# Side-chain choices in a minibinder against a putative quinol monooxygenase

Target, a putative quinol monooxygenase from Uliginosibacterium: MSIHVFASVTPKPEHLAAAEAILREAVTHSRKEPGCLRYDLFRTVQGEPGFQFFETYTDQAALAAHAQSAHFQTLKEQITPLLARPLAISITTAVDVAV

Starting design, a 92-residue minibinder: GRYRVKVVFTVELDKDSEAPKEFTLALIQAIYDNPGLGKIRFKIREVGGKAVFDIVLTAVSDDEEEAEEKLERFEELKEEFLELERELKRRQ

Modelled complex:
């Protein structure tokens, strides 16, 4: 059963450009993972500036592999000092998703 | 100098229950919730009807006080996971 993750990244305003660059690299690396079916990066339009991710993995094991990957550890190290608030995620399964 | 911290433990759950899936999600969530703490690593083996989680928490610090704080946090996480194991076993 596919796992879908929604993640919010809220950088400090002075770090928005640096954060975006780091997140674009994370997209590149994540999309190379065999179990990562989708890894999309979005910019918030209204409210506090920031970014959203929509991610899809083949199963829980694939998400676990992503979370434990070297490139994800690098992402956390680079992004954490730039954040206004902690990363937020929601781990979900589909109720009704267009294929 | 450089200080290394390592905590290792195991959790055993019925492989045919929902407990291994629930425990896996808790481990994943902990990785996201503790970005500055260090590495949370785990592997799952099947042994005689059990899913056995081998869990390794590691960190490296240049400051002894910081290393001690990370060790304390790792011991807290271990106890949280062992309590979750106990809770999940009560449901089996």
């Amino acid at each position: 059963m596919s796992i879908h993750v929604f993640a919010s990244v809220t950088p400090k305003p002075e770090h928005l450009a640096a954060a975006e660059a780091i997140l674009r690299e994370a997209v590149t690396h994540s999309r190379k993972e065999p179990g990562c079916l989708r890894y999309d990066l979005f910019r918030t339009v209204q409210g506090e500036p920031g970014f959203q991710f929509f991610e899809t993995y083949t199963d829980q094991a694939a998400l676990a592999a992503h979370a434990q990957s070297a490139h994800f550890q690098t992402l956390k190290e680079q992004i954490t000092p730039l954040l206004a608030r902690p990363l937020a995620i929601s781990i979900t399964t589909a109720v009704d998703v267009a294929v | 100098g450089r200080y290394r911290v390592k905590v290792v433990f195991t959790v055993e759950l019925d492989k045919d229950s929902e407990a291994p899936k629930e425990f896996t999600l808790a481990l994943i969530q902990a990785i996201y919730d503790n970005p500055g703490l260090g590495k949370i690593r785990f592997k799952i083996r099947e042994v005689g009807g059990k899913a056995v989680f081998d869990i390794v928490l590691t960190a490296v610090s240049d400051d002894e006080e910081e290393a001690e704080e990370k060790l304390e946090r790792f011991e807290e996480l271990k106890e949280e996971f062992l309590e979750l194991e106990r809770e999940l076993k009560r449901r089996q």

The site on the target combines helical residues (Q60, A61, L63, A64, H66, A67, Q68, F72, Q73, K76 and T80) with the strand residues I89 and I91. The starting binder meets it mainly through its first helix, together with the following loop and its second strand. All structures and binding effects here are computed, not measured in experiments.

## Step 1. I28K

What happens when lysine replaces I28 in the binder's first helix?

Prediction: I28K is expected to be a far weaker binder than the starting design. I28 rests against the target's L63 and A64, whereas the lysine variant yields no reliable model of the complex. Pressing a charge against these nonpolar side chains is probably costly. I28 stays.

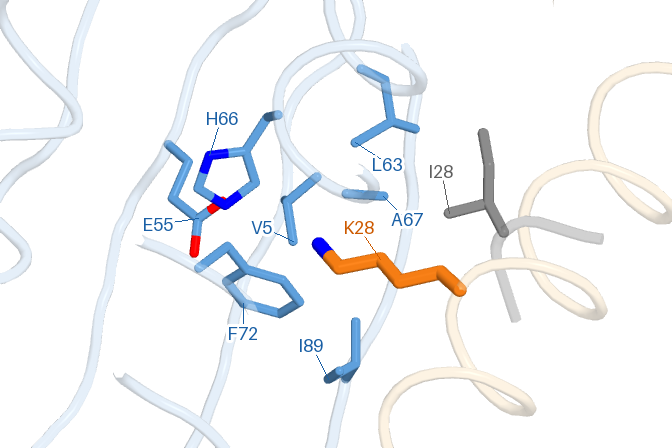
I28K, with the old side chain in gray, the new one in orange and target residues, including E55, L63 and F72, in blue. In every panel, a dashed line is a polar contact in that particular model; some don't hold up in repeat predictions, and the text doesn't count them.

## Step 2. I28M

How does methionine fare at the same position?

Prediction: I28M is predicted to diminish binding sharply. Again the binder cannot be placed with confidence, so what becomes of the packing against target L63 and A64 is unknown. Methionine is nonpolar but longer and more flexible than isoleucine, which suggests that shape matters here as well as hydrophobicity. The substitution is dropped.

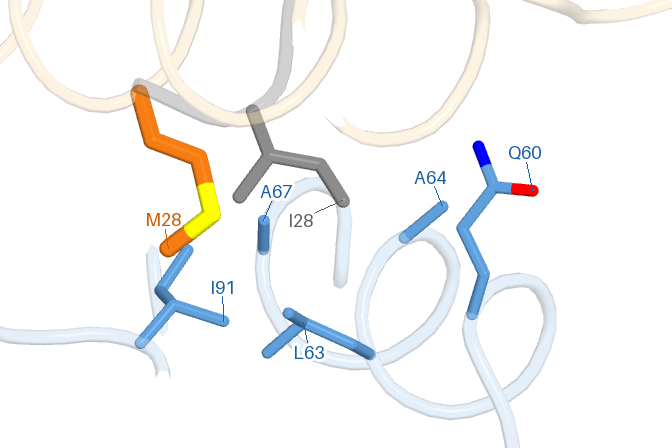
I28M beside target Q60, L63, A64, A67 and I91.

## Step 3. L25Y + I28M

What if that methionine is paired with tyrosine at binder position 25, one helical turn away?

Prediction: L25Y + I28M greatly underperforms the starting design in silico. Y25 lies against target Q60 and I91 as leucine does, and M28 keeps isoleucine's partners, L63 and A64, so the contacts do not explain the loss. I28M could account for it alone, leaving the tyrosine's effect unknown. Neither is kept.

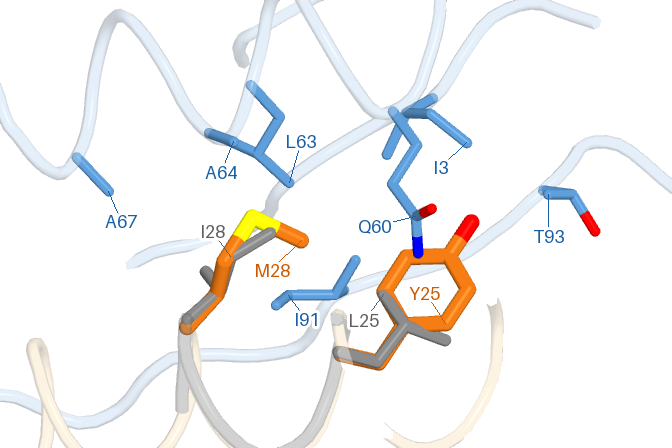
L25Y + I28M with target residues including Q60, L63, A64 and I91.

## Step 4. L25H

What does histidine do in place of the binder's L25?

Prediction: L25H is predicted to leave binding about the same. Leucine touches target Q60 and I91, while histidine retains only I91. The position seems to tolerate a more polar ring, and its packing against Q60 may be dispensable. L25 remains.

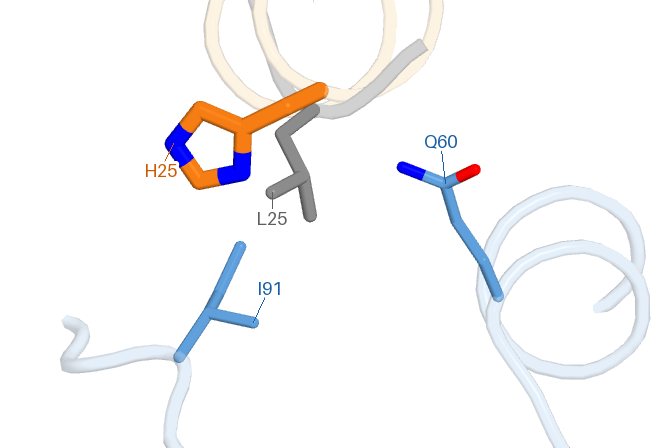
L25H next to target Q60 and I91.

## Step 5. T24H

How does the binder respond to histidine at the neighboring helix position, T24?

Prediction: T24H performs on a par with the starting design in silico. Threonine only grazes target Q60, whereas histidine hydrogen-bonds to it and lies against both Q60 and A64. Binder Y32 also gains contact with target L63. The cost of taking polar groups out of water may offset these additions, and the substitution is not adopted.

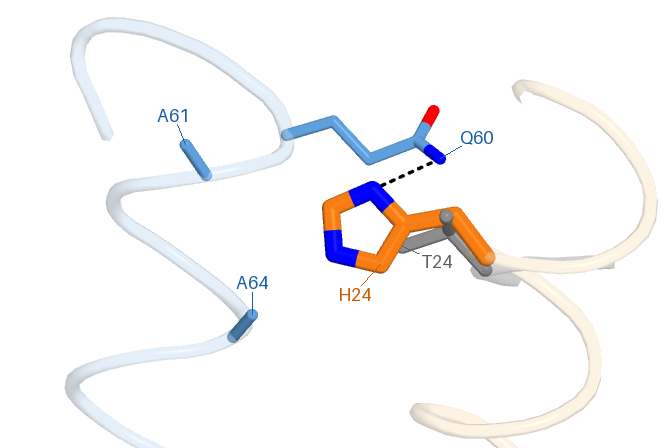
T24H near target Q60, A61 and A64.

## Step 6. F42S

What follows from exchanging F42, in the binder's second strand, for serine?

Prediction: F42S is predicted to bind more weakly. The backbone hydrogen bond to target Q68 survives, but the ring's packing against A64 and Q68 disappears. Serine is presumably too small to cover this part of the target helix. F42 is retained.

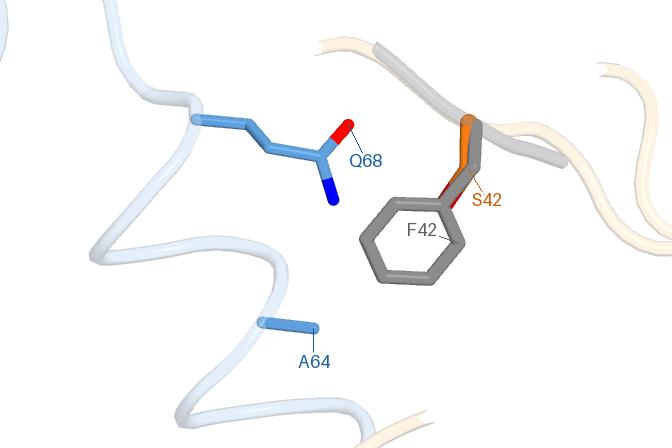
F42S opposite target A64 and Q68.

## Step 7. T58S

Does serine in place of T58, in the binder's third strand, make a difference?

Prediction: T58S is expected to neither help nor hurt. Neither residue makes lasting contact with the target, so the missing methyl group probably matters little to the interface. The starting design stands.

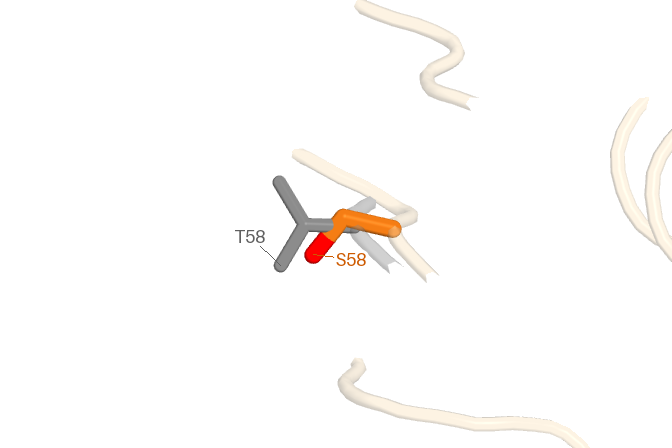
T58S, with no target residue near enough to be drawn.

## Step 8. Y32H

What is the effect of histidine at Y32, late in the binder's first helix?

Prediction: Y32H is expected to hurt binding. Both rings contact target F72 and I89, so a change of partners is not the explanation. The smaller, more polar histidine plausibly matches these hydrophobic residues less well. Y32 stays.

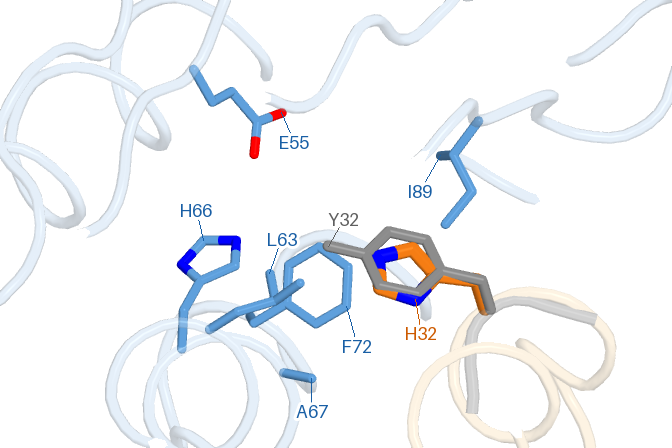
Y32H among target residues including L63, F72 and I89.

## Step 9. I40N

What happens when I40, in the binder's second strand, becomes asparagine?

Prediction: I40N is predicted to bind about as tightly as the starting design. Either side chain merely brushes target Q68, which may be why polarity matters little here. Elsewhere, binder I28 and Q29 pick up target I91, while binder K21 loses its backbone hydrogen bond to Q60. The substitution is set aside.

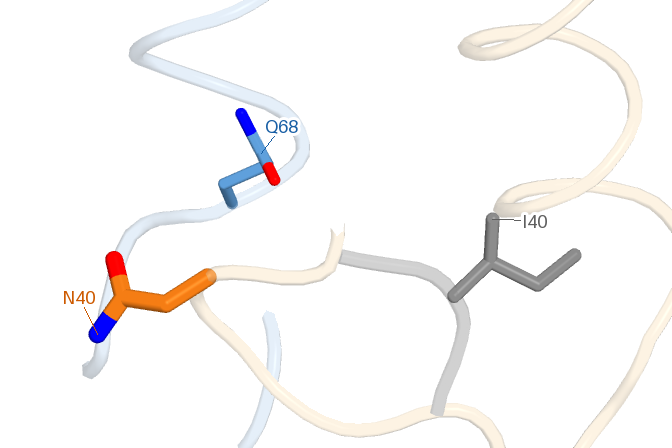
I40N near target Q68, with the old binder superimposed on the new pose.

## Step 10. E18D

How does shortening E18, early in the binder's first helix, affect the design?

Prediction: E18D makes essentially no difference in silico. The negative charge is conserved, and neither side chain engages the target consistently. The starting sequence is still the best design so far.

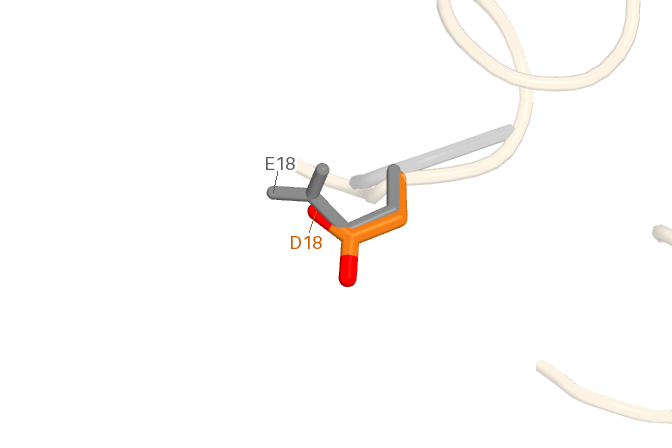
E18D, with no target residue within drawing range.

## Step 11. R41M + L82R

What comes of methionine at position 41 in the binder's second strand, together with arginine at position 82 in its second helix?

Prediction: R41M + L82R is predicted to boost binding. R41 hardly reaches target Q68, but M41 settles against it, perhaps because an uncharged chain lies more readily along glutamine. Position 82 has no persistent target contact before or after. The contacts point toward M41, although neither substitution is tested alone, so neither can take the credit. Both are carried forward.

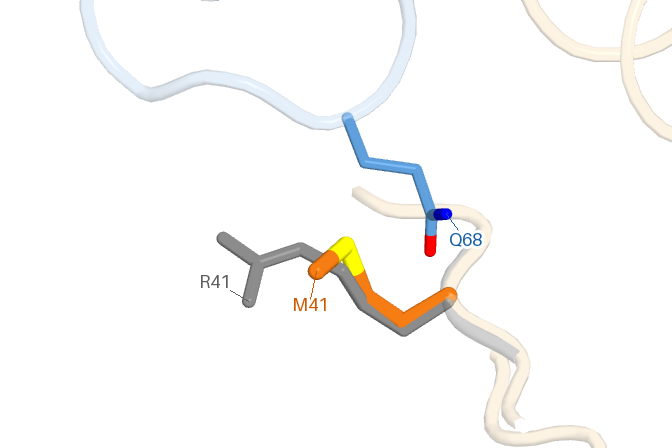
R41M alongside target Q68.

## Step 12. L25I + Y32R

How does the design fare with isoleucine at position 25 and arginine at position 32 of its first helix?

Prediction: L25I + Y32R is expected to be a much weaker binder than the best design so far. Beforehand, L25 meets target Q60 and I91, and Y32 meets F72 and I89; afterward, no dependable binding arrangement emerges. A charge facing the hydrophobic F72 and I89 is a likely cause, but isoleucine's different branching could contribute too. Both are discarded.

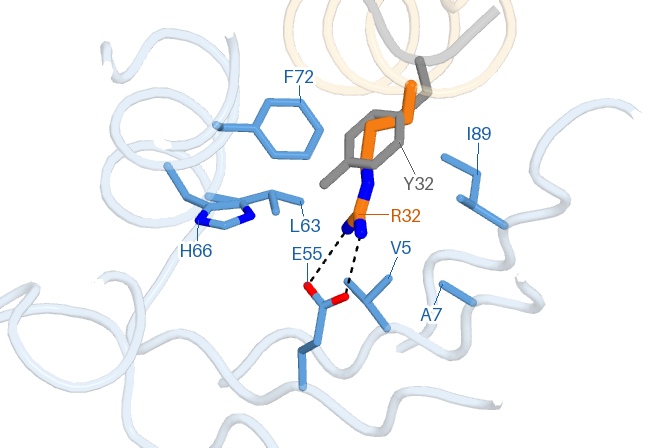
Y32R amid target residues including E55, L63, F72 and I89.

## Step 13. L25P

What does proline do at binder position 25?

Prediction: L25P is predicted to bind far more weakly. Proline still touches target Q60 but loses I91, which binder I28 now contacts. Since histidine is tolerated here, the trouble probably lies in that lost packing or in the backbone: proline lacks the amide hydrogen used in helical hydrogen bonds and can distort a helix. L25 is kept.

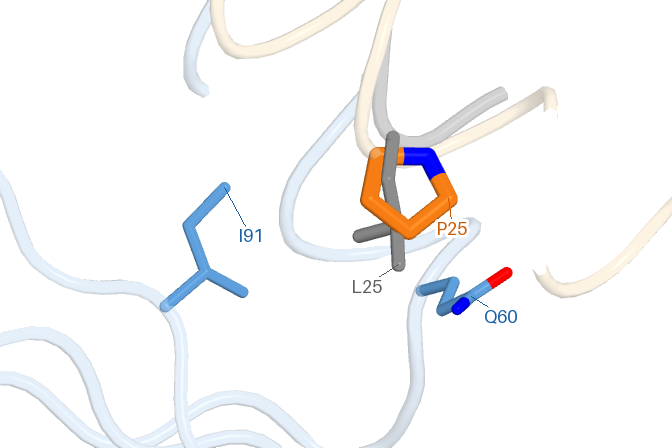
L25P beside target Q60 and I91.

## Step 14. T24E

What happens with glutamate in place of the binder's T24?

Prediction: T24E outperforms the best design so far in silico. In that design threonine already rests against target Q60, and glutamate keeps the contact while adding a hydrogen bond. Histidine also bonds to Q60 in step 5 without benefit, so a bond alone seems insufficient. A carboxylate may suit the glutamine amide better, though the two steps begin from different designs. E24 is carried forward.

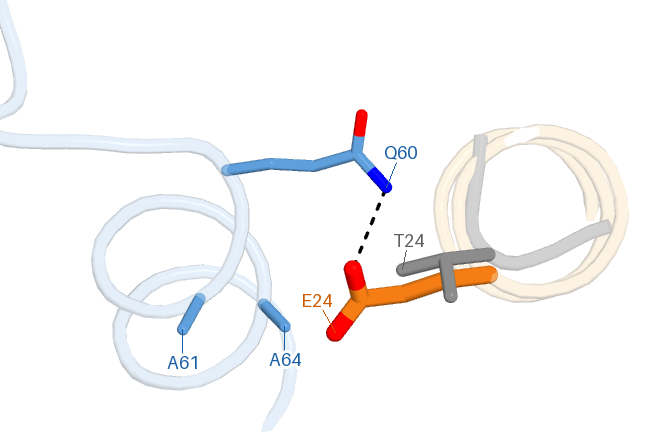
T24E with target Q60, A61 and A64.

## Step 15. F42W

How does tryptophan compare with phenylalanine at binder position 42?

Prediction: F42W is expected to be a stronger binder. Tryptophan preserves the packing against target A64 and Q68 and the backbone hydrogen bond to Q68. Binder I31 gains packing against target K76, and binder P35 against T80, while E24 loses its packing against Q60. Taken with the serine result, this suggests that a broad ring suits the surface, perhaps also shifting how the binder sits. W42 joins the best design so far.

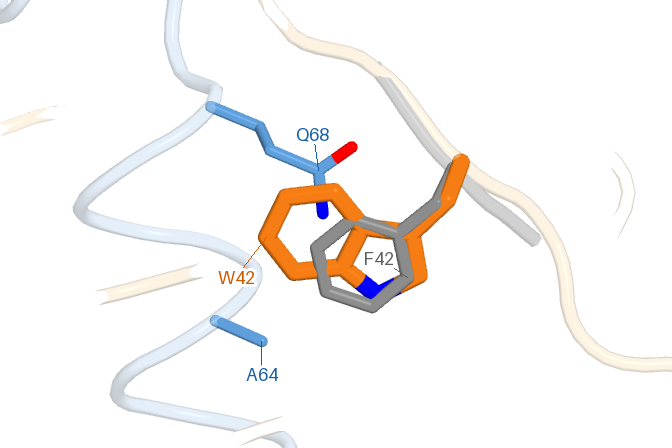
F42W facing target A64 and Q68.

## Step 16. K21D

What does reversing the charge of K21, in the binder's first helix, do?

Prediction: K21D is predicted to leave binding essentially unchanged. Both residues hydrogen-bond to target Q60 through the backbone, which probably explains why the side chain's charge matters little. K21 remains.

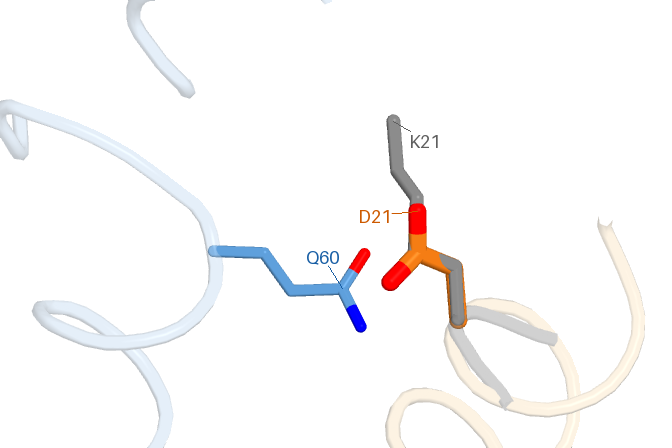
K21D next to target Q60.

## Step 17. Y32E

How does glutamate fare at binder position 32?

Prediction: Y32E underperforms the best design so far in silico. Glutamate still touches target F72 and I89 and adds a salt bridge to K76, while binder I31 loses its packing against K76. The ion pair apparently cannot make up for replacing an aromatic ring with a charge beside hydrophobic residues. Y32 is retained.

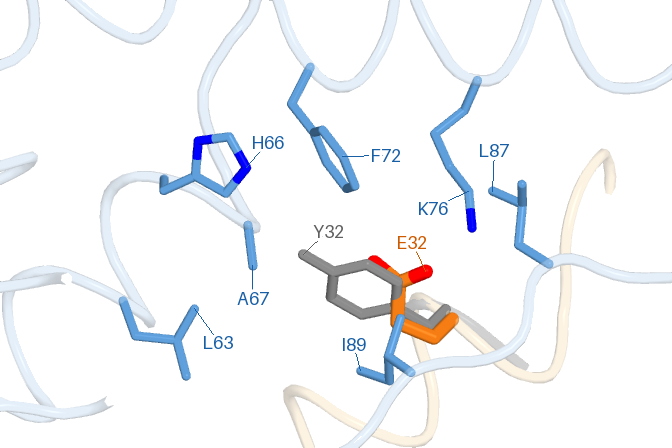
Y32E among target residues including F72, K76 and I89.

## The final design

The best design overall comes from step 15. It carries T24E + R41M + F42W + L82R and is predicted to bind far more tightly than the starting design, with a confidently modelled interface.

Final sequence: GRYRVKVVFTVELDKDSEAPKEFELALIQAIYDNPGLGKIMWKIREVGGKAVFDIVLTAVSDDEEEAEEKLERFEELKEEFRELERELKRRQ

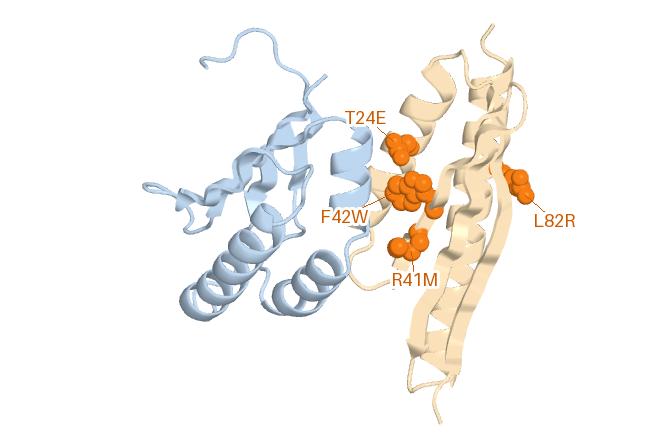
The whole final complex, with the target in pale blue, the binder in pale orange and the side chains of T24E + R41M + F42W + L82R as orange spheres.

## What this target wants from a binder

The predictions favor a largely nonpolar helix face, with binder L25 against target Q60 and I91, I28 against L63 and A64, I31 against A67, F72 and K76, and Y32 against F72 and I89. Among the residues tried, branched isoleucine does best at 28 and aromatic tyrosine at 32, while position 25 accepts leucine or histidine. Position 31 is never varied.

Around this face, the models favor glutamate at binder position 24, hydrogen-bonded to target Q60, and a large aromatic at 42, covering A64 and Q68 while its backbone bonds to Q68. Methionine at 41 also meets Q68, though its predicted benefit is seen only together with L82R. The substitutions tried at binder positions 18, 21, 40 and 58 make little computed difference.

The predictions argue against lysine or methionine at 28, proline at 25, a small polar side chain at 42, and histidine or a charged residue at 32, even one that forms a salt bridge.